# Fitting a helical minibinder to a STAS domain

How does a small protein cover a greasy patch without paying too much for the charges around it? That is the problem posed by this site on a STAS domain-containing protein from Terrabacter, where leucine, methionine and valine lie close to arginines and an acidic loop. Our 84-residue binder meets it with two helices.

Target: MDAHISRGDGVVTVSLAGEIDTYTASEVRQTFDTLSVRADDEVVVDLGEVTFLDSTGIGAILSLHRRVTAAGGRLQLNCSGITLQLMRLMGIDQVIDVVPIAR

Starting binder: SEEEEEERIKEELRRGARDFIEFYLEQARKFGKSREEAVKIARRYILAYAKTVGESFLRRRNLAAYEYLKEIVAELREYVERLQ

Modelled complex:
């Protein structure tokens, strides 16, 4: 699992790659813990390079959503393929902005 | 070691399942659902969580983790019932 963080103009983007499941979710949480979220920030989690995602990975994302919302920011998830299917299955797209991306 | 990885997996299962429950309970509260309805929603998503993670463990052929998941699900169901 690989992660890249960038920040500019009130947007924080976290790009994740590889497999996200019970074995790697702690690394994902550690990556999210490094984020400094400010009021009115947009936080984008880009899952375009993610090749596998299960509900433990979703749990990590939901934990981030709680923290971003508490800070006054907004969370967006860029999803495709299996990640998009999972977000819809779990009803995440009805609460969090899920943006389909081409893959 | 195998023992260290198993404990890490167990911790992550508990943490991930708790994040799920709290998210859906919080959404139910935000939208004014009754306590009984919120518990029903949480139960449904516990089952969905267990199913997707169980399939992941079977895909990796980790039968021990698959069996442990059943214990976590039972604990989560008990937790949700106590919220009533």
């Amino acid at each position: 699992m690989d992660a890249h963080i960038s920040r500019g103009d009130g947007v924080v983007t976290v790009s994740l790659a590889g497999e996200i499941d019970t074995y790697t979710a702690s690394e994902v949480r550690q990556t999210f813990d490094t984020l400094s979220v400010r009021a009115d920030d947009e936080v984008v989690v880009d899952l375009g390079e993610v090749t596998f995602l299960d509900s433990t990975g979703i749990g990590a994302i939901l934990s981030l959503h709680r923290r971003v919302t508490a800070a006054g920011g907004r969370l967006q998830l860029n999803c495709s393929g299996i990640t998009l299917q999972l977000m819809r299955l779990m009803g995440i797209d009805q609460v969090i902005d899920v943006v389909p991306i081409a893959r | 070691s195998e023992e260290e990885e198993e404990e890490r997996i167990k911790e992550e299962l508990r943490r991930g399942a708790r994040d799920f429950i709290e998210f859906y309970l919080e959404q139910a509260r935000k939208f004014g659902k009754s306590r009984e309805e919120a518990v029903k929603i949480a139960r449904r998503y516990i089952l969905a969580y267990a199913k997707t993670v169980g399939e992941s463990f079977l895909r990796r052929r980790n039968l021990a983790a698959y069996e442990y998941l059943k214990e976590i699900v039972a604990e989560l169901r008990e937790y949700v019932e106590r919220l009533q």

Every structure and outcome here is a computed prediction, with no experimental check. Each candidate makes one change to the template, the best design so far, and is compared with it.

## The rim of the interface

Problem: What does R15→W do in the binder's helix 1?

Solution: Computed binding goes down. R15 rests against target R29 despite their shared positive charge, while tryptophan finds no lasting contact. Binder V53 and R59 also lose their packing on target S55 and F52. Removing an apparent repulsion is not enough.

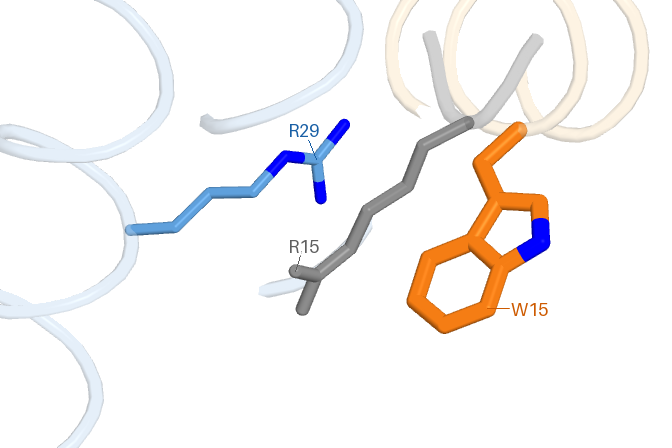
R15→W beside target R29, with the old side chain gray, the new one orange and target residues blue. These views use one predicted model apiece and draw its polar contacts as dashes; a bond that most other predictions lack is treated as absent in the text.

Problem: What about reversing a charge early in helix 1, with E5→K?

Solution: Predicted affinity is essentially unchanged. E5 only grazes target Y23, and lysine has no consistent partner, so there seems to be little at stake.

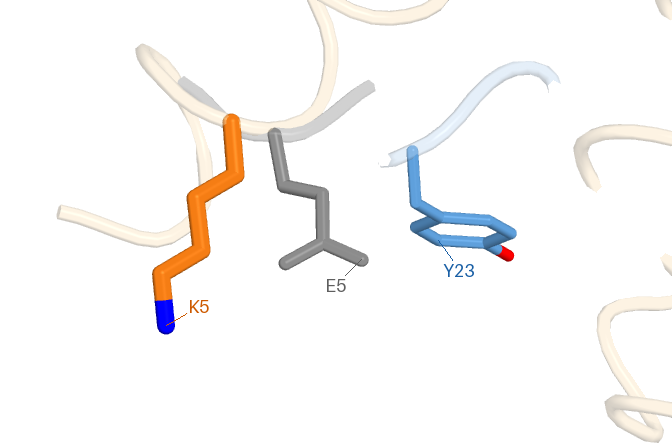
E5→K near target Y23.

Problem: How does an aromatic ring fare there, with E5→W?

Solution: Computed binding holds about level. Tryptophan lies against target Y23, and binder F23 picks up target I92, yet the added contacts bring no clear benefit. The template keeps E5.

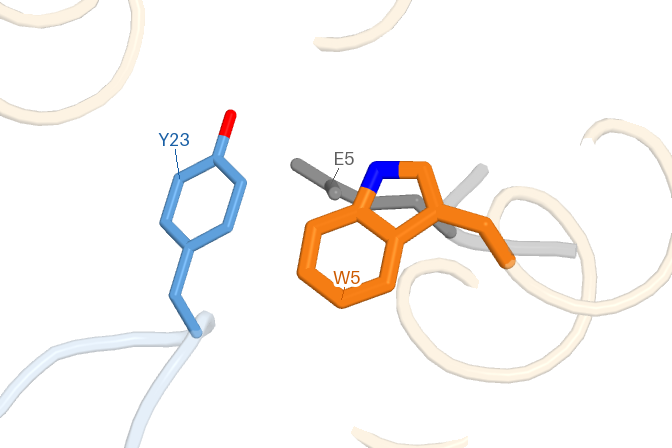
E5→W with target Y23.

Problem: What follows from R59→Q in helix 2?

Solution: The candidate is predicted to bind more weakly. Arginine forms a salt bridge with target E19 and leans on target F52. Shorter, neutral glutamine keeps neither contact, which probably accounts for the drop.

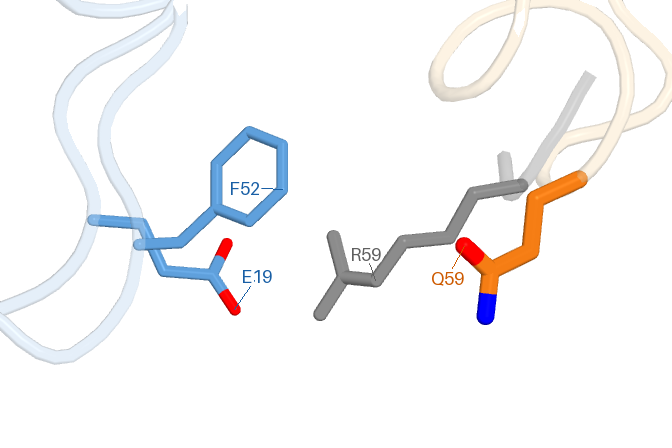
R59→Q with target E19 and F52.

## The middle of helix 1

Problem: What does lengthening an acid do, with D19→E?

Solution: Predicted affinity rises, and this candidate becomes the template. D19 pairs with target R29 and R66 and touches target G59, whereas glutamate keeps only the R29 bridge. Its extra methylene may allow better geometry, and glutamate generally suits helices better, but the contacts alone do not explain the gain.

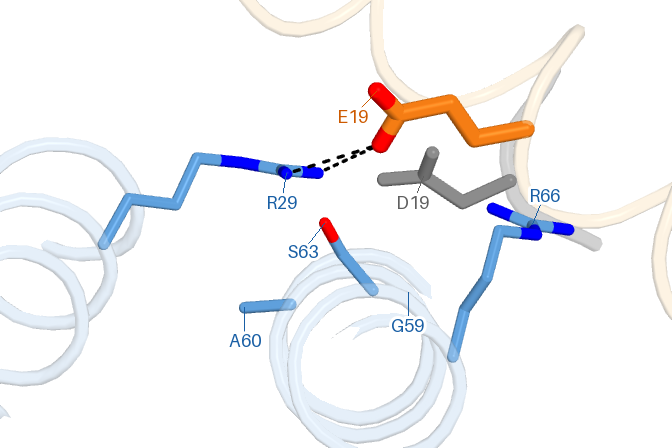
D19→E among target R29, G59, S63 and R66.

Problem: And shortening an acid one turn along, with E22→D?

Solution: Computed binding goes down. Neither side chain holds on to the target, although binder V53 loses touch with target T56. Aspartate's lower helix propensity is a possible cause.

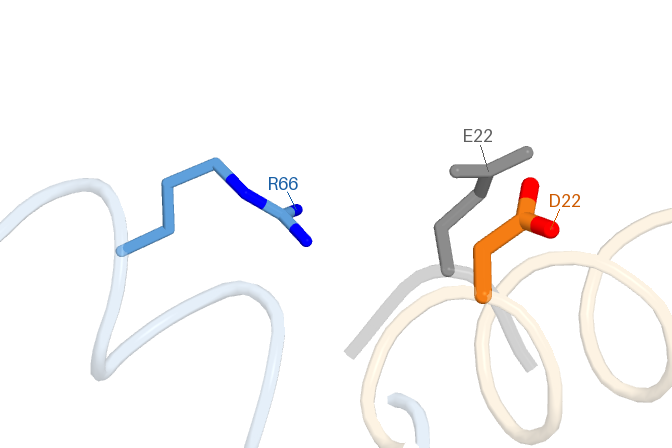
E22→D with target R66.

Problem: What happens when G16→A adds a methyl group to this helix?

Solution: Predicted affinity falls sharply. Glycine just brushes target R29, while alanine presses on target T56. Binder F20 gains target L62, but helix 2 loses packing on target S55 and T56, along with the bridge from binder R60 to target E19. Even a methyl may be enough to wedge the surfaces apart.

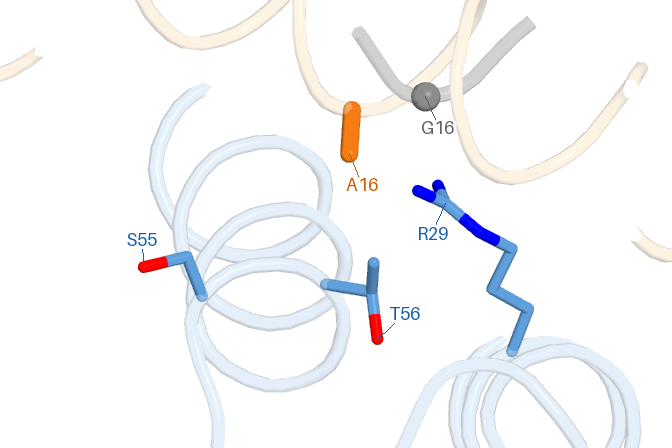
G16→A with target R29, S55 and T56.

Problem: How does R15→K, one base for another, compare?

Solution: It is predicted to bind more weakly. Lysine still lies against target R29, and hydrogen bonds appear from binder R8 to target Y23 and S26, and from binder E19 to target S63. These contacts leave the decline unexplained, but arginine outperforms both replacements tried.

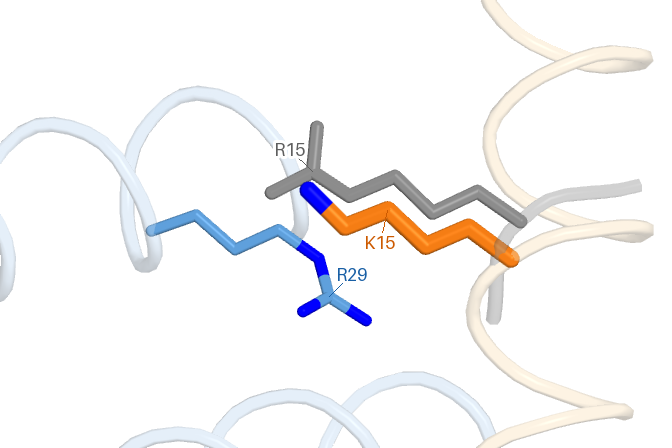
R15→K beside target R29.

## The hydrophobic patch and its border

Problem: What does the added hydroxyl of F20→Y do in helix 1?

Solution: Computed binding goes down steeply. Phenylalanine sits against target S55, I58 and M90, and tyrosine trades S55 for L62. Binder R8 gains a hydrogen bond, but binder V53 comes away from target S55 and T56. Burying a hydroxyl among greasy side chains is the likely cost.

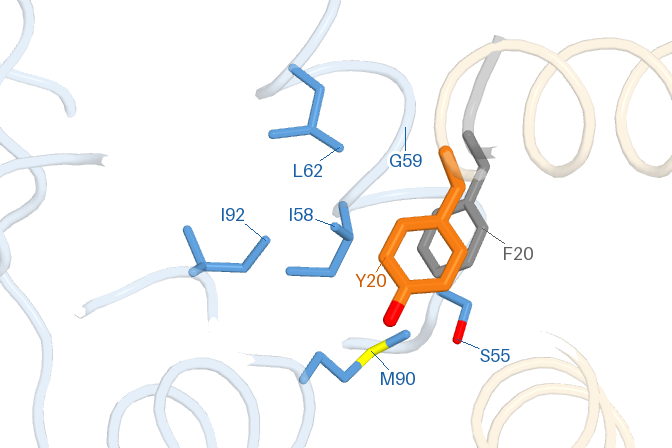
F20→Y among target S55, I58, L62 and M90.

Problem: What about S56→L in helix 2?

Solution: The candidate is predicted to bind more tightly and becomes the template. Serine touches target F52 and hydrogen-bonds to target D54. Leucine gives up that bond, stays against D54 and reaches target L86, so the new nonpolar contact plausibly outweighs the loss.

Helix 1 adjusts too. Binder R8 bonds to the backbone of target T22, binder E19 meets target G59, and binder F20 exchanges target S55 for L62. Binder E12 loosens from target T22 and A25.

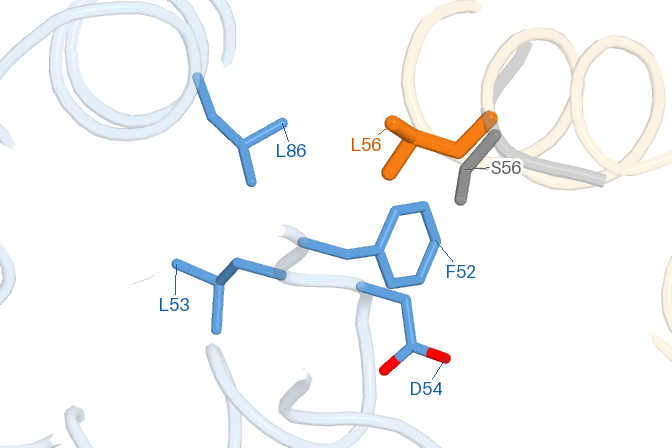
S56→L with target F52, D54 and L86, the old binder laid onto the new pose.

Problem: How does F20→Y fare on this new template?

Solution: Predicted affinity falls a long way. F20 now nestles against target L62 and M90, but the tyrosine version cannot be placed reliably on the target. The hydroxyl is poorly tolerated in both backgrounds.

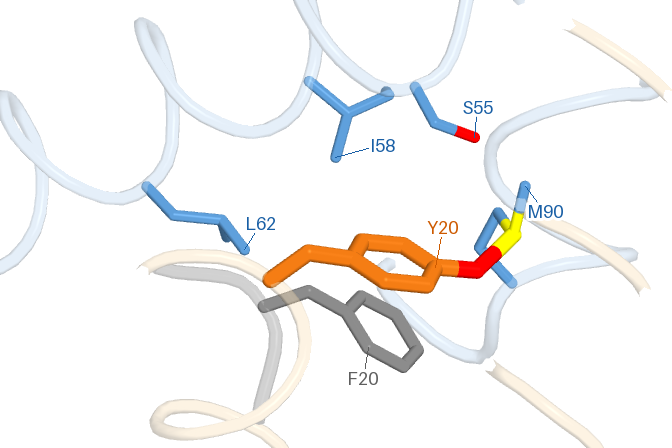
F20→Y with target S55, I58, L62 and M90.

Problem: What if the ring gives way to an acid, with F20→E?

Solution: Computed binding drops heavily, and the modelled complex is uncertain. The change removes the ring from target L62 and M90 and offers them a charge instead. Together with tyrosine, this suggests that the pocket needs a wholly nonpolar occupant.

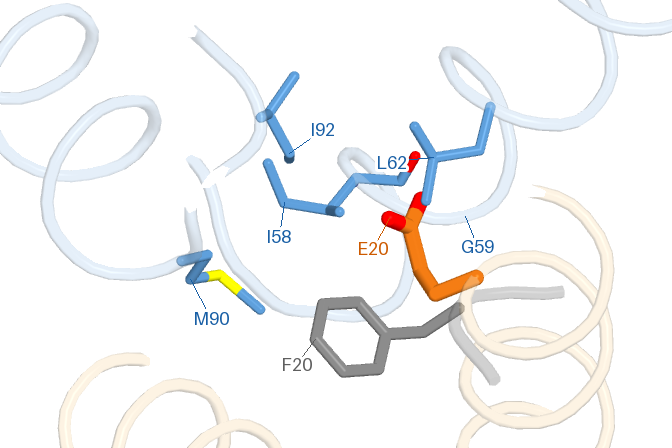
F20→E near target I58, L62, M90 and I92, the variant laid onto the earlier design's pose.

## The acids near target R29

Problem: What does trimming the binder's side chain with E19→A do?

Solution: The candidate is predicted to bind far more weakly, with no dependable placement. Glutamate bridges to target R29 and rests on target G59, and alanine cannot form that bridge. Both acids tried here can, so the charge probably matters.

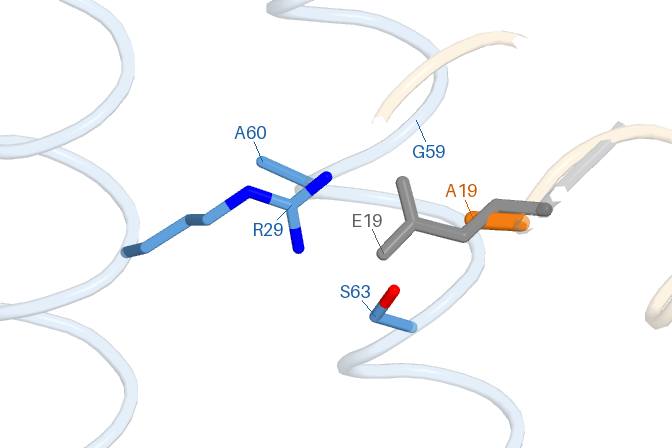
E19→A with target R29, G59, A60 and S63.

Problem: And E12→G, earlier in helix 1?

Solution: Predicted affinity plunges, and the binder's position becomes unclear. E12 only skims target T22, A25, R29 and T56, so its contacts hardly explain so large an effect. Glycine may destabilize the helix, or a negative charge near R29 may count even without a steady bridge.

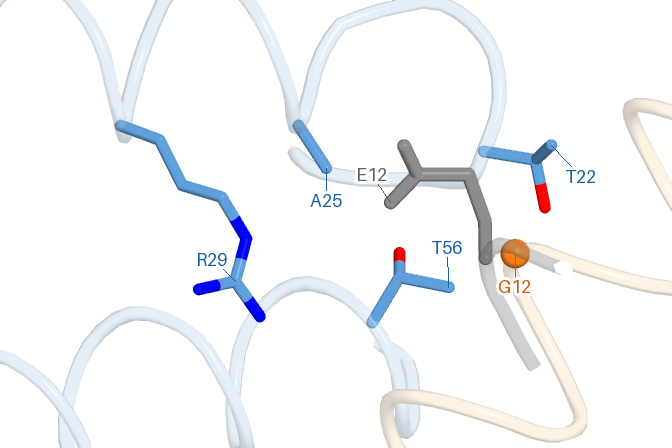
E12→G with target T22, A25, R29 and T56.

## Aromatic side chains on the two helices

Problem: What comes of F57→K in helix 2?

Solution: Computed binding goes down by a wide margin. The ring lies against target D54, while lysine finds no stable partner despite the nearby acids. The binder shifts, separating its Y24 from target I92, its E26 from target R66 and its T52 from target M90. The ring may help seat the whole binder.

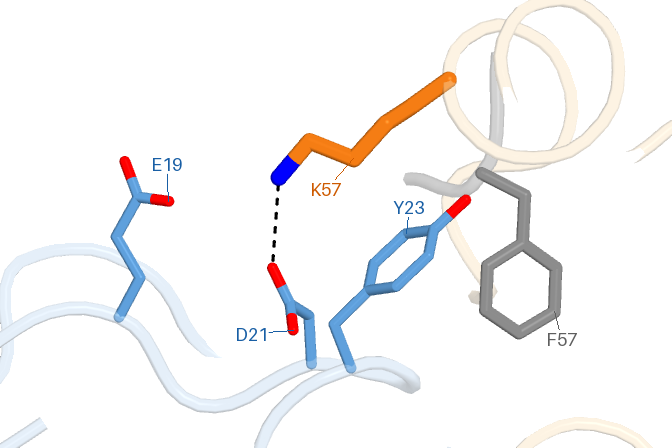
F57→K with target E19, D21 and Y23, the old binder laid onto the new pose.

Problem: How about Y24→K in helix 1?

Solution: This candidate is predicted to bind much more weakly, and no trustworthy arrangement emerges. Tyrosine hydrogen-bonds to the target backbone at M90, G91 and I92. Flexible lysine presumably cannot replace a hydroxyl held in place by a rigid ring.

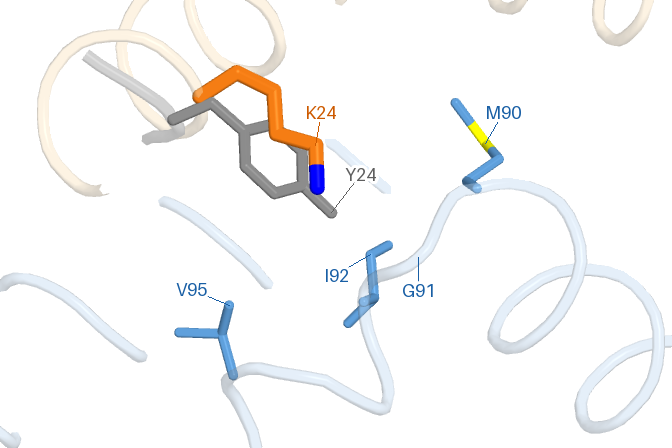
Y24→K with target M90, G91, I92 and V95.

## The whole interface

The best design carries D19→E/S56→L. It is predicted to bind far more tightly than the starting binder, and its interface is modelled with confidence.

Final binder: SEEEEEERIKEELRRGAREFIEFYLEQARKFGKSREEAVKIARRYILAYAKTVGELFLRRRNLAAYEYLKEIVAELREYVERLQ

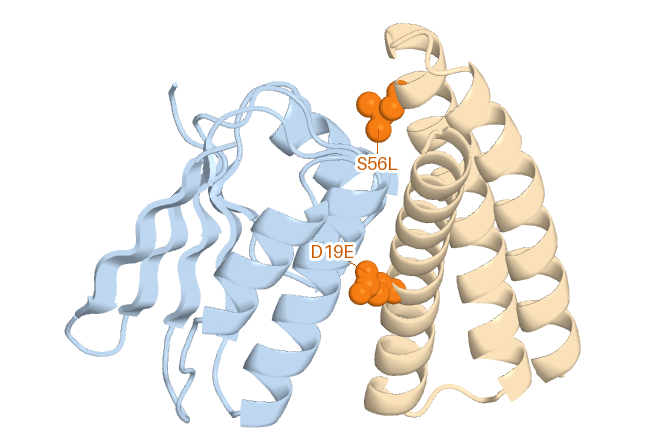
The final complex, with the target pale blue, the binder pale orange and the changed side chains as orange spheres.

What does this target want? The predictions favor nonpolar side chains over its hydrophobic patch: phenylalanine at binder position 20 against target L62 and M90, and leucine at 56 reaching target L86. They also favor tyrosine at 24 for the backbone around target G91, and phenylalanine at 57. Binder F23 covers target L62, H65, V95 and I96, though no candidate tests it.

Around that core, the preferred binder has glutamate at 19 for target R29, glutamate at 12 and 22, arginine at 15, and arginine at 59, which starts out paired with the target's acidic loop. Position 5 tolerates both replacements tried.

The predictions argue against polar groups at binder position 20, even a methyl at G16, glycine at 12, and lysine in place of the rings at 24 and 57. They also caution against judging a change by its new contacts, since several candidates gain some while computed binding goes down.